# Mutations at the interface between a nanobody and FabG1

The target is the bacterial 3-oxoacyl-[acyl-carrier-protein] reductase FabG1.

Target sequence: MNCAGIAPAVKTVGKDGAHPLAVFSKVVTVNLVGTFNMIRLAAEAMSRNAPEATGERGVLISTASVAAYDGQIGQAAYAASKGGVVGMTLPIARDLARSGIRNMTIAPGIFGTPMLFAMPQEVQDALAAGVPFPSRLGTPADYAKLVQQILTNEMLNGEVIRLDGAIRLAPK

Starting nanobody (VHH), numbered sequentially along the chain: QLQLVESGGGLVQAGGSMRLSCAASGTFDVKYFGWHRQAPGKQRELVAKIYDKFTDYDDSVKGRFTISRDNTKNTVYLQMNSLKVEDTAVYYCAAISSIWESDLYWGQGTQVTVSS

The two are predicted to dock like this:
Amino acid sequence: MNCAGIAPAVKTVGKDGAHPLAVFSKVVTVNLVGTFNMIRLAAEAMSRNAPEATGERGVLISTASVAAYDGQIGQAAYAASKGGVVGMTLPIARDLARSGIRNMTIAPGIFGTPMLFAMPQEVQDALAAGVPFPSRLGTPADYAKLVQQILTNEMLNGEVIRLDGAIRLAPK
Amino acid sequence: QLQLVESGGGLVQAGGSMRLSCAASGTFDVKYFGWHRQAPGKQRELVAKIYDKFTDYDDSVKGRFTISRDNTKNTVYLQMNSLKVEDTAVYYCAAISSIWESDLYWGQGTQVTVSS
């Protein structure tokens, strides 16, 4: 559900006054509550699976963001929502352990999207230059490689992995 | 939610000039603006875009159109000079408030008609 990625840039106090609480609440609801809603329903369905030889019934993978750690000006709501996804990763893994269900979170850095590729080339180059190594935007293939490792390596559980080329976001 | 309001459209003779404006609601900090247009029977096409100080233009308007922004007013402009009949279209303002968003916000559009 792509509207789970909403991230309006609104300062804590701006020229129109205080951050509208309704804007903050909507971001948290879509990004955080929406993620938990999918987790709880998927986990319930997985609990009915026959276990694999190892006892595993399934694995949940959620998407946070490096903005949960390196939050930028105007992104308090987005950062809080993604920080919530980070924070709930371990307790959910512990809740589901007896069911043989693992819970993992990926925190992507700056990834190339069709929208980002539509921006002026200088912007794309500047964002890519901000990534220490590899000095490029992340790709769906980068994400898919980590997903595949998570699917095939049962010892990955209850953890959040930054997939970001060692970027640390500037304040703006 | 982010709202965009275009103004400045209308009727102009070929060779003339016109300036479009698009104001974004002041609550939001907007990183990216774009101007798109849709002529009758054609698909919507990008005309000009601006992110911070960086701009880019469709080849059909390069040298004639200038995109600029006033961050104090949260407003983007499109200065259109040397207008041609083929510039006739509905012009739409588009915006993204942050690089973390995946969808554009759109205005309702403003009609520009260039008469010969």

Both the structures and the effects of the mutations are computed predictions, not measurements.

## 1. Glu101Asp

Glu101Asp, in CDR3, leaves computed binding about level, and the starting design remains the baseline, the best design so far and the parent of the next variant. Glutamate and aspartate both rest against target Ala7. The mutation removes one methylene group but keeps the carboxylate, which suggests that the exact reach of this side chain matters little.

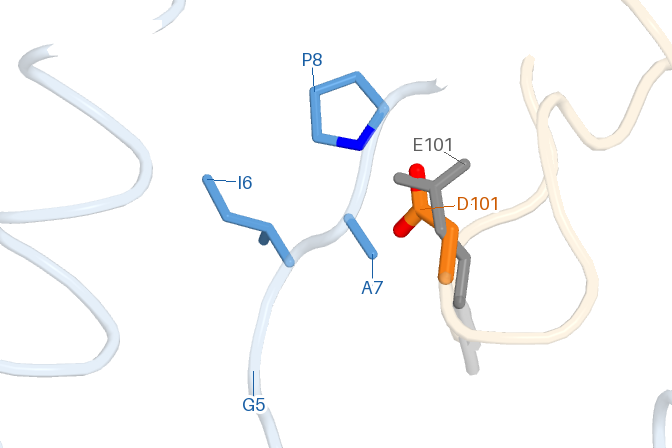
Glu101Asp beside target Gly5, Ile6, Ala7 and Pro8, with the old side chain in gray, the new one in orange and target residues in blue. Dashes in these pictures mark polar contacts in a single prediction; the description keeps to bonds found in a majority of the models.

## 2. Asp56Glu

With Asp56Glu in CDR2, computed binding goes up, and this variant becomes the baseline. The aspartate makes no consistent contact, whereas the longer glutamate lies against target Pro120 and hydrogen bonds to the backbone of target Gln121. The extra reach appears to outweigh two possible costs: the like charge of target Glu122 nearby, and a lost contact between binder Trp100 and target Ala67.

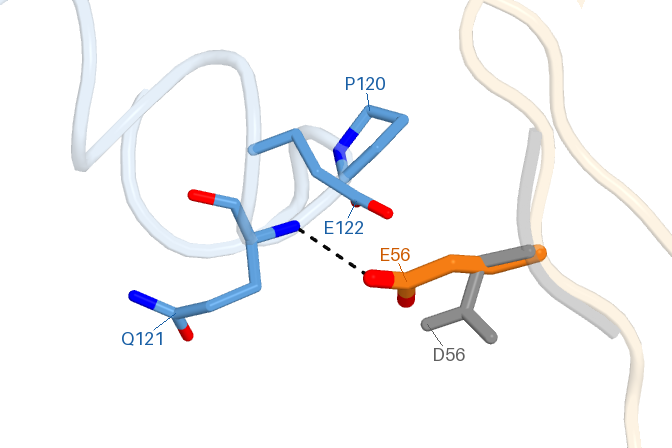
Asp56Glu with target Pro120, Gln121 and Glu122.

## 3. Ser97Arg

Ser97Arg, in CDR3, sends computed binding sharply down and is not kept. The serine sits against target Ala9 and hydrogen bonds to its backbone; arginine gives up both interactions and touches target Pro8 instead. Binder Glu101 gains contacts with target Ile6 and Ala7, but binder Thr27 loses those with target Val10 and Asp16. The long side chain probably unsettles the fit along this target loop.

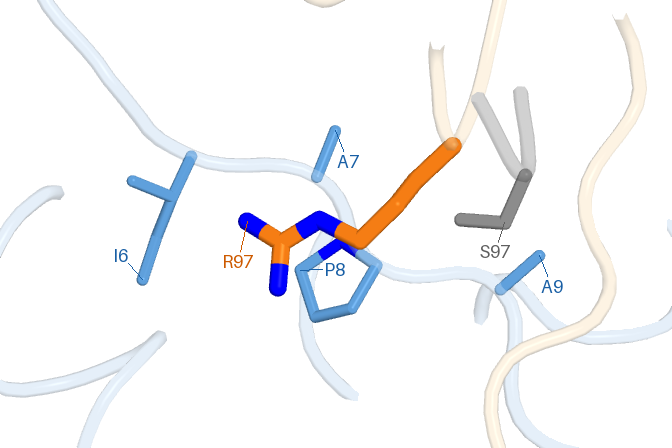
Ser97Arg beside target Ile6, Ala7, Pro8 and Ala9.

## 4. Tyr51Arg

The CDR2 mutation Tyr51Arg takes computed binding far below the baseline. Tyrosine lies against target Met119, Pro120 and Val123, a nonpolar patch well suited to an aromatic ring. The variant cannot be placed reliably on the target, so its contacts are unknown, but a flexible, charged side chain is plausibly a poor substitute on such a surface.

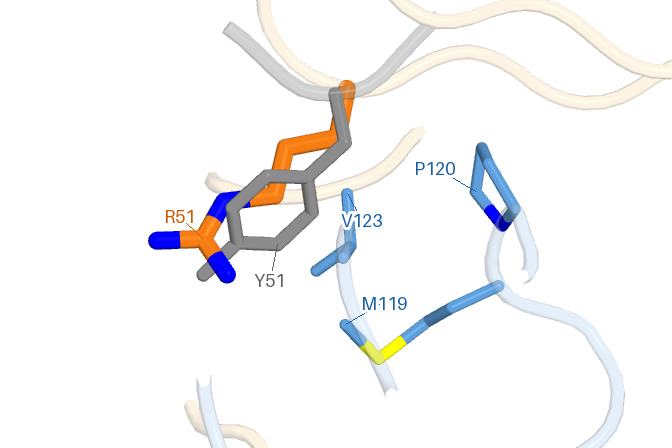
Tyr51Arg with target Met119, Pro120 and Val123.

## 5. Tyr32His

When CDR1 carries Tyr32His, computed binding drops steeply, so the tyrosine stays. In the baseline its ring leans on target Met119, a pairing of aromatic and methionine side chains that is common in proteins. Histidine is smaller and more polar and may suit the methionine less well, although the modelled complex is too uncertain to show what it does.

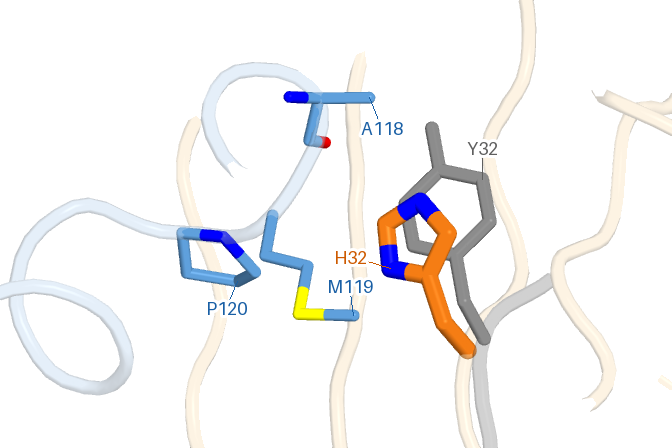
Tyr32His near target Ala118, Met119 and Pro120.

## 6. Ser97Leu

Ser97Leu lowers computed binding by a wide margin and is set aside. Leucine has no hydroxyl with which to continue the serine's hydrogen bond to the backbone of target Ala9, and it needs more room. No dependable binding arrangement emerges, so both the lost bond and crowding against the loop remain inferences.

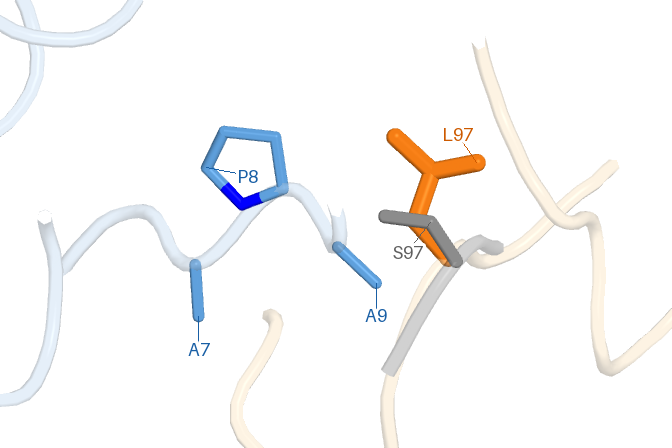
Ser97Leu beside target Ala7, Pro8 and Ala9.

## 7. Tyr32Val

With Tyr32Val, computed binding goes down, though less than with histidine, and the baseline stands. Valine still touches target Met119, but the packing around it changes: binder Lys31 and Ile99 now reach the methionine, while binder Tyr51 loses it. Binder Ser97 also picks up target Pro8. A small nonpolar side chain seems to replace the ring only in part.

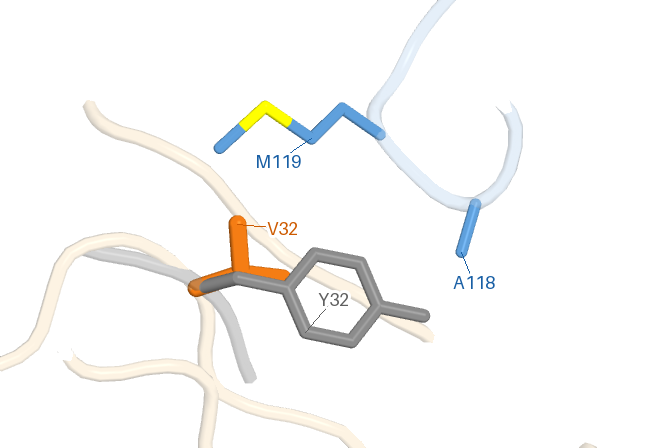
Tyr32Val with target Ala118 and Met119.

## 8. Asp103Ile

Asp103Ile, in CDR3, brings a large fall in computed binding and is not carried forward. The aspartate only grazes target Met115, and the variant has no trustworthy placement, so direct contacts do not explain the result. The aspartate may help to shape CDR3 in a way that a branched, hydrophobic residue cannot.

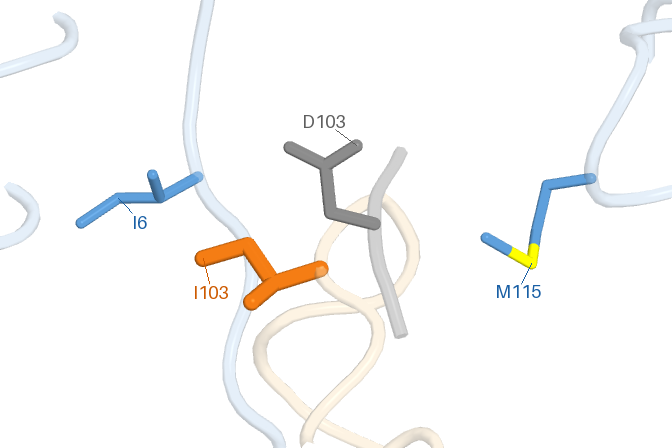
Asp103Ile, with the variant laid onto the earlier design's pose, near target Ile6 and Met115.

## 9. Lys49Arg

Lys49Arg in CDR2 drives computed binding steeply down, and the lysine is retained. Both side chains hydrogen bond to the backbone of target Ala118, but lysine also fits against target Ala118, Met119 and Pro120, of which arginine keeps only Met119. Elsewhere, binder Thr27 loses target Val10. Since the charge is unchanged, the likely problem is shape, with the broad guanidinium group fitting less closely than the slender lysine.

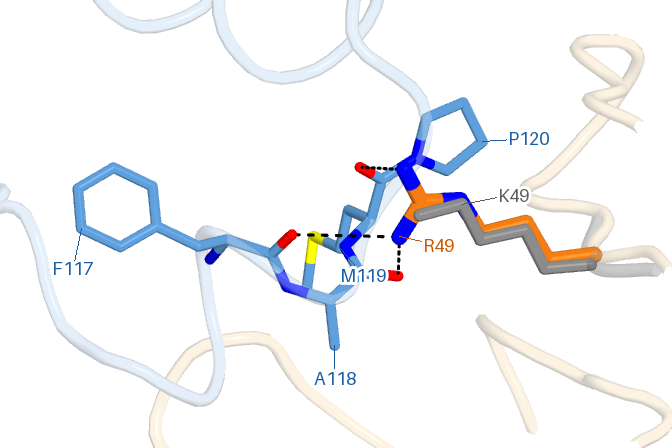
Lys49Arg beside target Phe117, Ala118, Met119 and Pro120.

## 10. Tyr32Ala

For Tyr32Ala, computed binding goes down, leaving the baseline as it is. Alanine scarcely reaches target Met119. The binder gains contacts elsewhere, including a hydrogen bond from its Lys49 to that methionine's backbone, but its Thr27 and Ser97 lose their packing against target Val10 and Ala9, respectively. Alanine and valine both cost less than histidine, which suggests that the character of this side chain matters as well as its size.

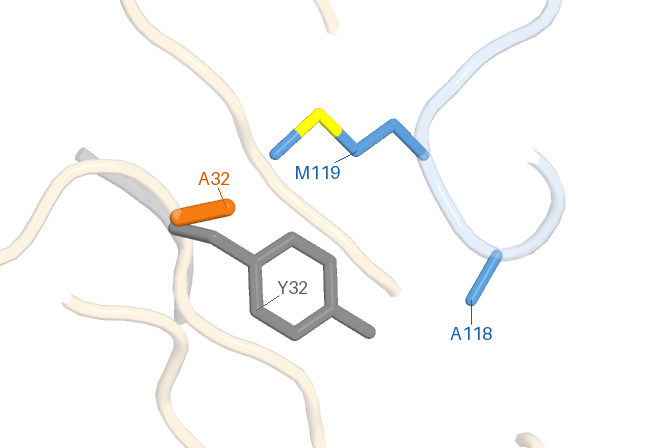
Tyr32Ala with target Ala118 and Met119.

## 11. Glu101Ile

Glu101Ile pulls computed binding far down and is discarded. The glutamate rests against target Ala7, whereas the isoleucine variant settles into no clear position. Because aspartate is tolerated here, the position probably needs an acidic or at least polar side chain, or else cannot accommodate isoleucine's branching. The contact with the alanine alone would not reveal either preference.

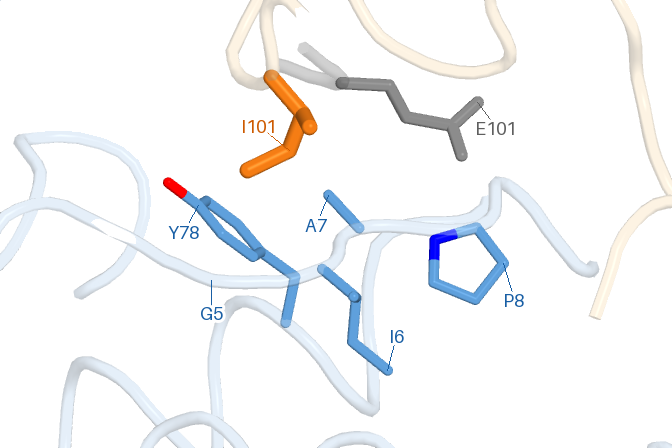
Glu101Ile among target Gly5, Ile6, Ala7, Pro8 and Tyr78.

## 12. Ser97Val

With Ser97Val, computed binding falls heavily, and serine remains in the baseline. The modelled complex is unreliable, but valine cannot make the serine's side-chain hydrogen bond to the backbone of target Ala9. Arginine, leucine and valine all add bulk and remove the hydroxyl, so the position appears to favor a small hydrogen-bonding residue, although the two properties are not tested separately.

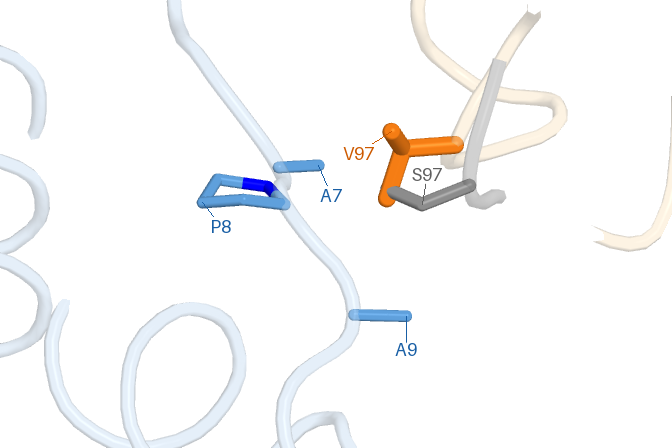
Ser97Val, with the variant laid onto the earlier design's pose, beside target Ala7, Pro8 and Ala9.

## 13. Ile96Ala

Ile96Ala, in CDR3, raises computed binding and joins Asp56Glu in the baseline. Isoleucine touches target Met115 and Met119, while alanine keeps only Met115. Binder Ile99 now meets target Met119, and binder Asp29 forms a salt bridge with target Lys11. Removing bulk may let the neighboring loops seat better, in which case the benefit arises away from the mutated side chain.

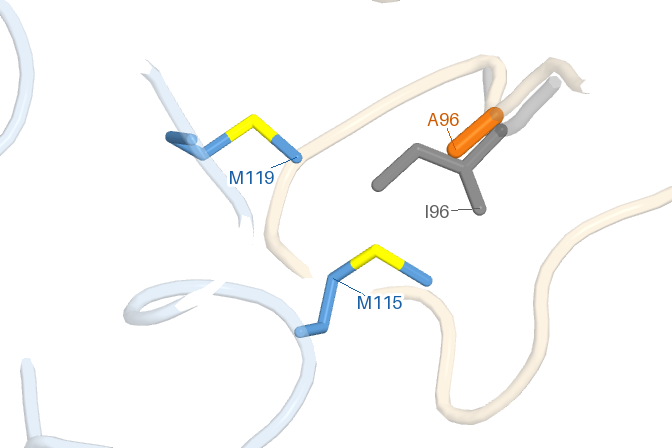
Ile96Ala with target Met115 and Met119.

## 14. Trp100Phe

After the CDR3 mutation Trp100Phe, computed binding goes down, so tryptophan is kept. Phenylalanine preserves the contacts with target Tyr78 and Leu169 and adds target Ala67 and Gln75, but it lacks the indole NH needed for the hydrogen bond to target Gln72. The salt bridge from binder Asp29 also disappears, and binder Ile99 shifts from target Met119 to Ile110. The added packing apparently does not repay these losses.

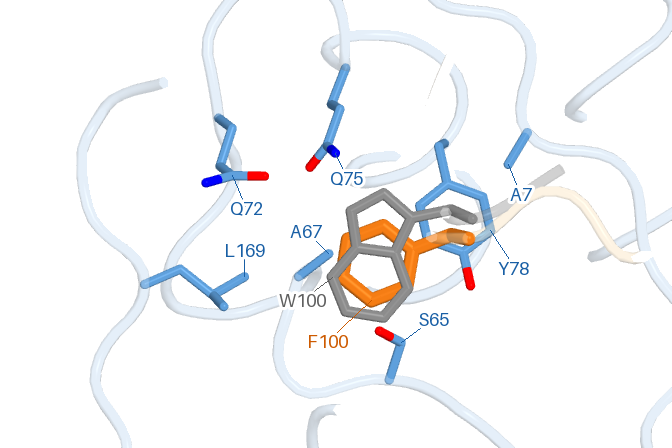
Trp100Phe among target residues including Ala67, Gln72, Gln75, Tyr78 and Leu169.

## 15. Tyr51Asp

Tyr51Asp moves computed binding down and is not adopted. Of the tyrosine's partners, target Met119, Pro120 and Val123, the aspartate keeps only the valine. Binder Phe28, Asp29 and Tyr32 gain contacts, while binder Ser97 loses its packing against target Ala9. A short, charged side chain probably covers too little of the nonpolar patch.

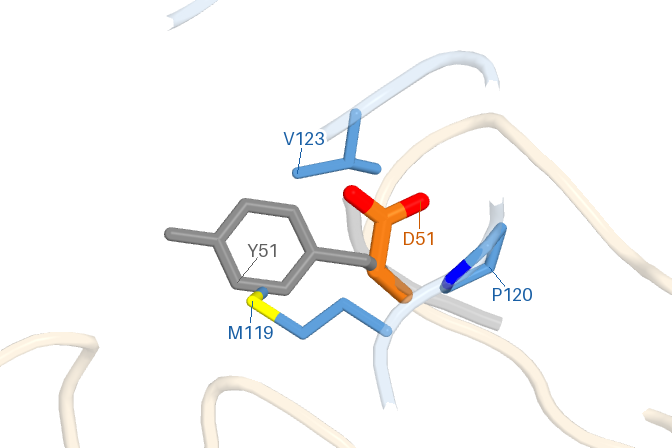
Tyr51Asp beside target Met119, Pro120 and Val123.

## 16. Leu104Phe

With Leu104Phe in CDR3, computed binding goes up, and the mutation enters the baseline. Leucine reaches only target Met115, whereas phenylalanine spans target Met115, Ala118 and Met119. The gain most likely comes from the larger, flat ring covering more of the hydrophobic surface at the end of this target helix.

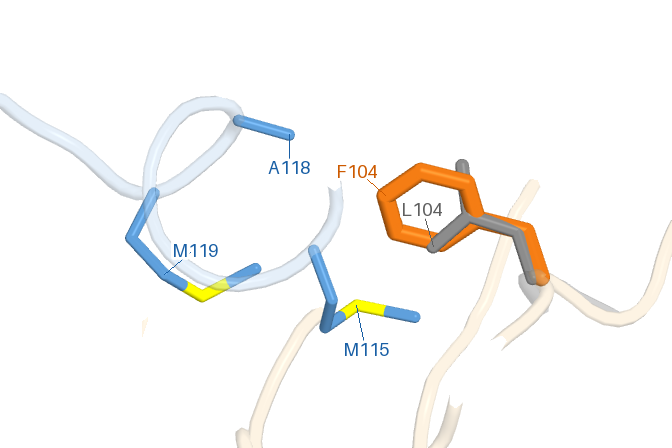
Leu104Phe with target Met115, Ala118 and Met119.

## 17. Tyr51Asn

Tyr51Asn sends computed binding far down, and the baseline is unchanged. Asparagine offers no ring to lay across target Met119, Pro120 and Val123, and the variant's position on the target is unresolved. Positive, negative and neutral polar replacements all fare worse than tyrosine, pointing to lost packing as the shared cause. The contacts do not explain why aspartate costs the least.

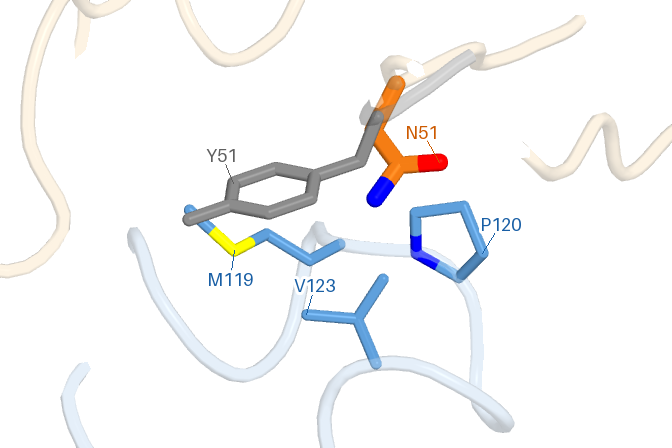
Tyr51Asn near target Met119, Pro120 and Val123.

## The resulting design and what the predictions favor

The best design carries Asp56Glu, Ile96Ala and Leu104Phe. Its computed binding is far above that of the starting nanobody, and its interface is predicted with confidence.

Final sequence: QLQLVESGGGLVQAGGSMRLSCAASGTFDVKYFGWHRQAPGKQRELVAKIYDKFTEYDDSVKGRFTISRDNTKNTVYLQMNSLKVEDTAVYYCAAASSIWESDFYWGQGTQVTVSS

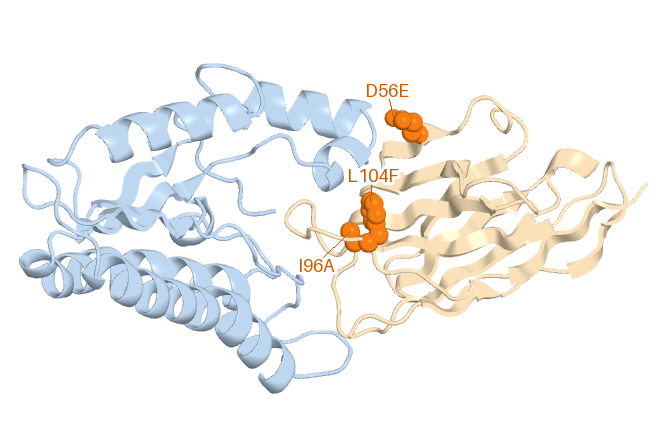
The whole final complex, with the target in pale blue, the binder in pale orange and binder side chains Glu56, Ala96 and Phe104 as orange spheres.

The predictions favor a binder that covers the largely nonpolar target surface from Met115 to Val123 with aromatic side chains, supplied here by binder Tyr32, Tyr51, Phe54 and Phe104. Hydrogen bonds to the target backbone accompany this packing, and they appear sensitive to shape and reach: lysine is preferred to arginine at binder position 49, and glutamate to aspartate at 56. More bulk is not always favored, since alanine does better than isoleucine at 96.

Along the target loop around Ala7 to Val10, binder Phe28 provides packing and binder Asp29 a backbone hydrogen bond. Here the predictions favor the small hydroxyl side chain of serine at binder position 97 and either acidic residue at 101. At 100 they prefer tryptophan, which both packs against the target and hydrogen bonds to its Gln72.

The binder changes predicted to weaken binding, and so best avoided, are polar or charged replacements for Tyr51, smaller residues at 32, larger ones at 97, arginine at 49, phenylalanine at 100, and isoleucine in place of the acidic residues at 101 and 103, even though those two make little direct contact with the target.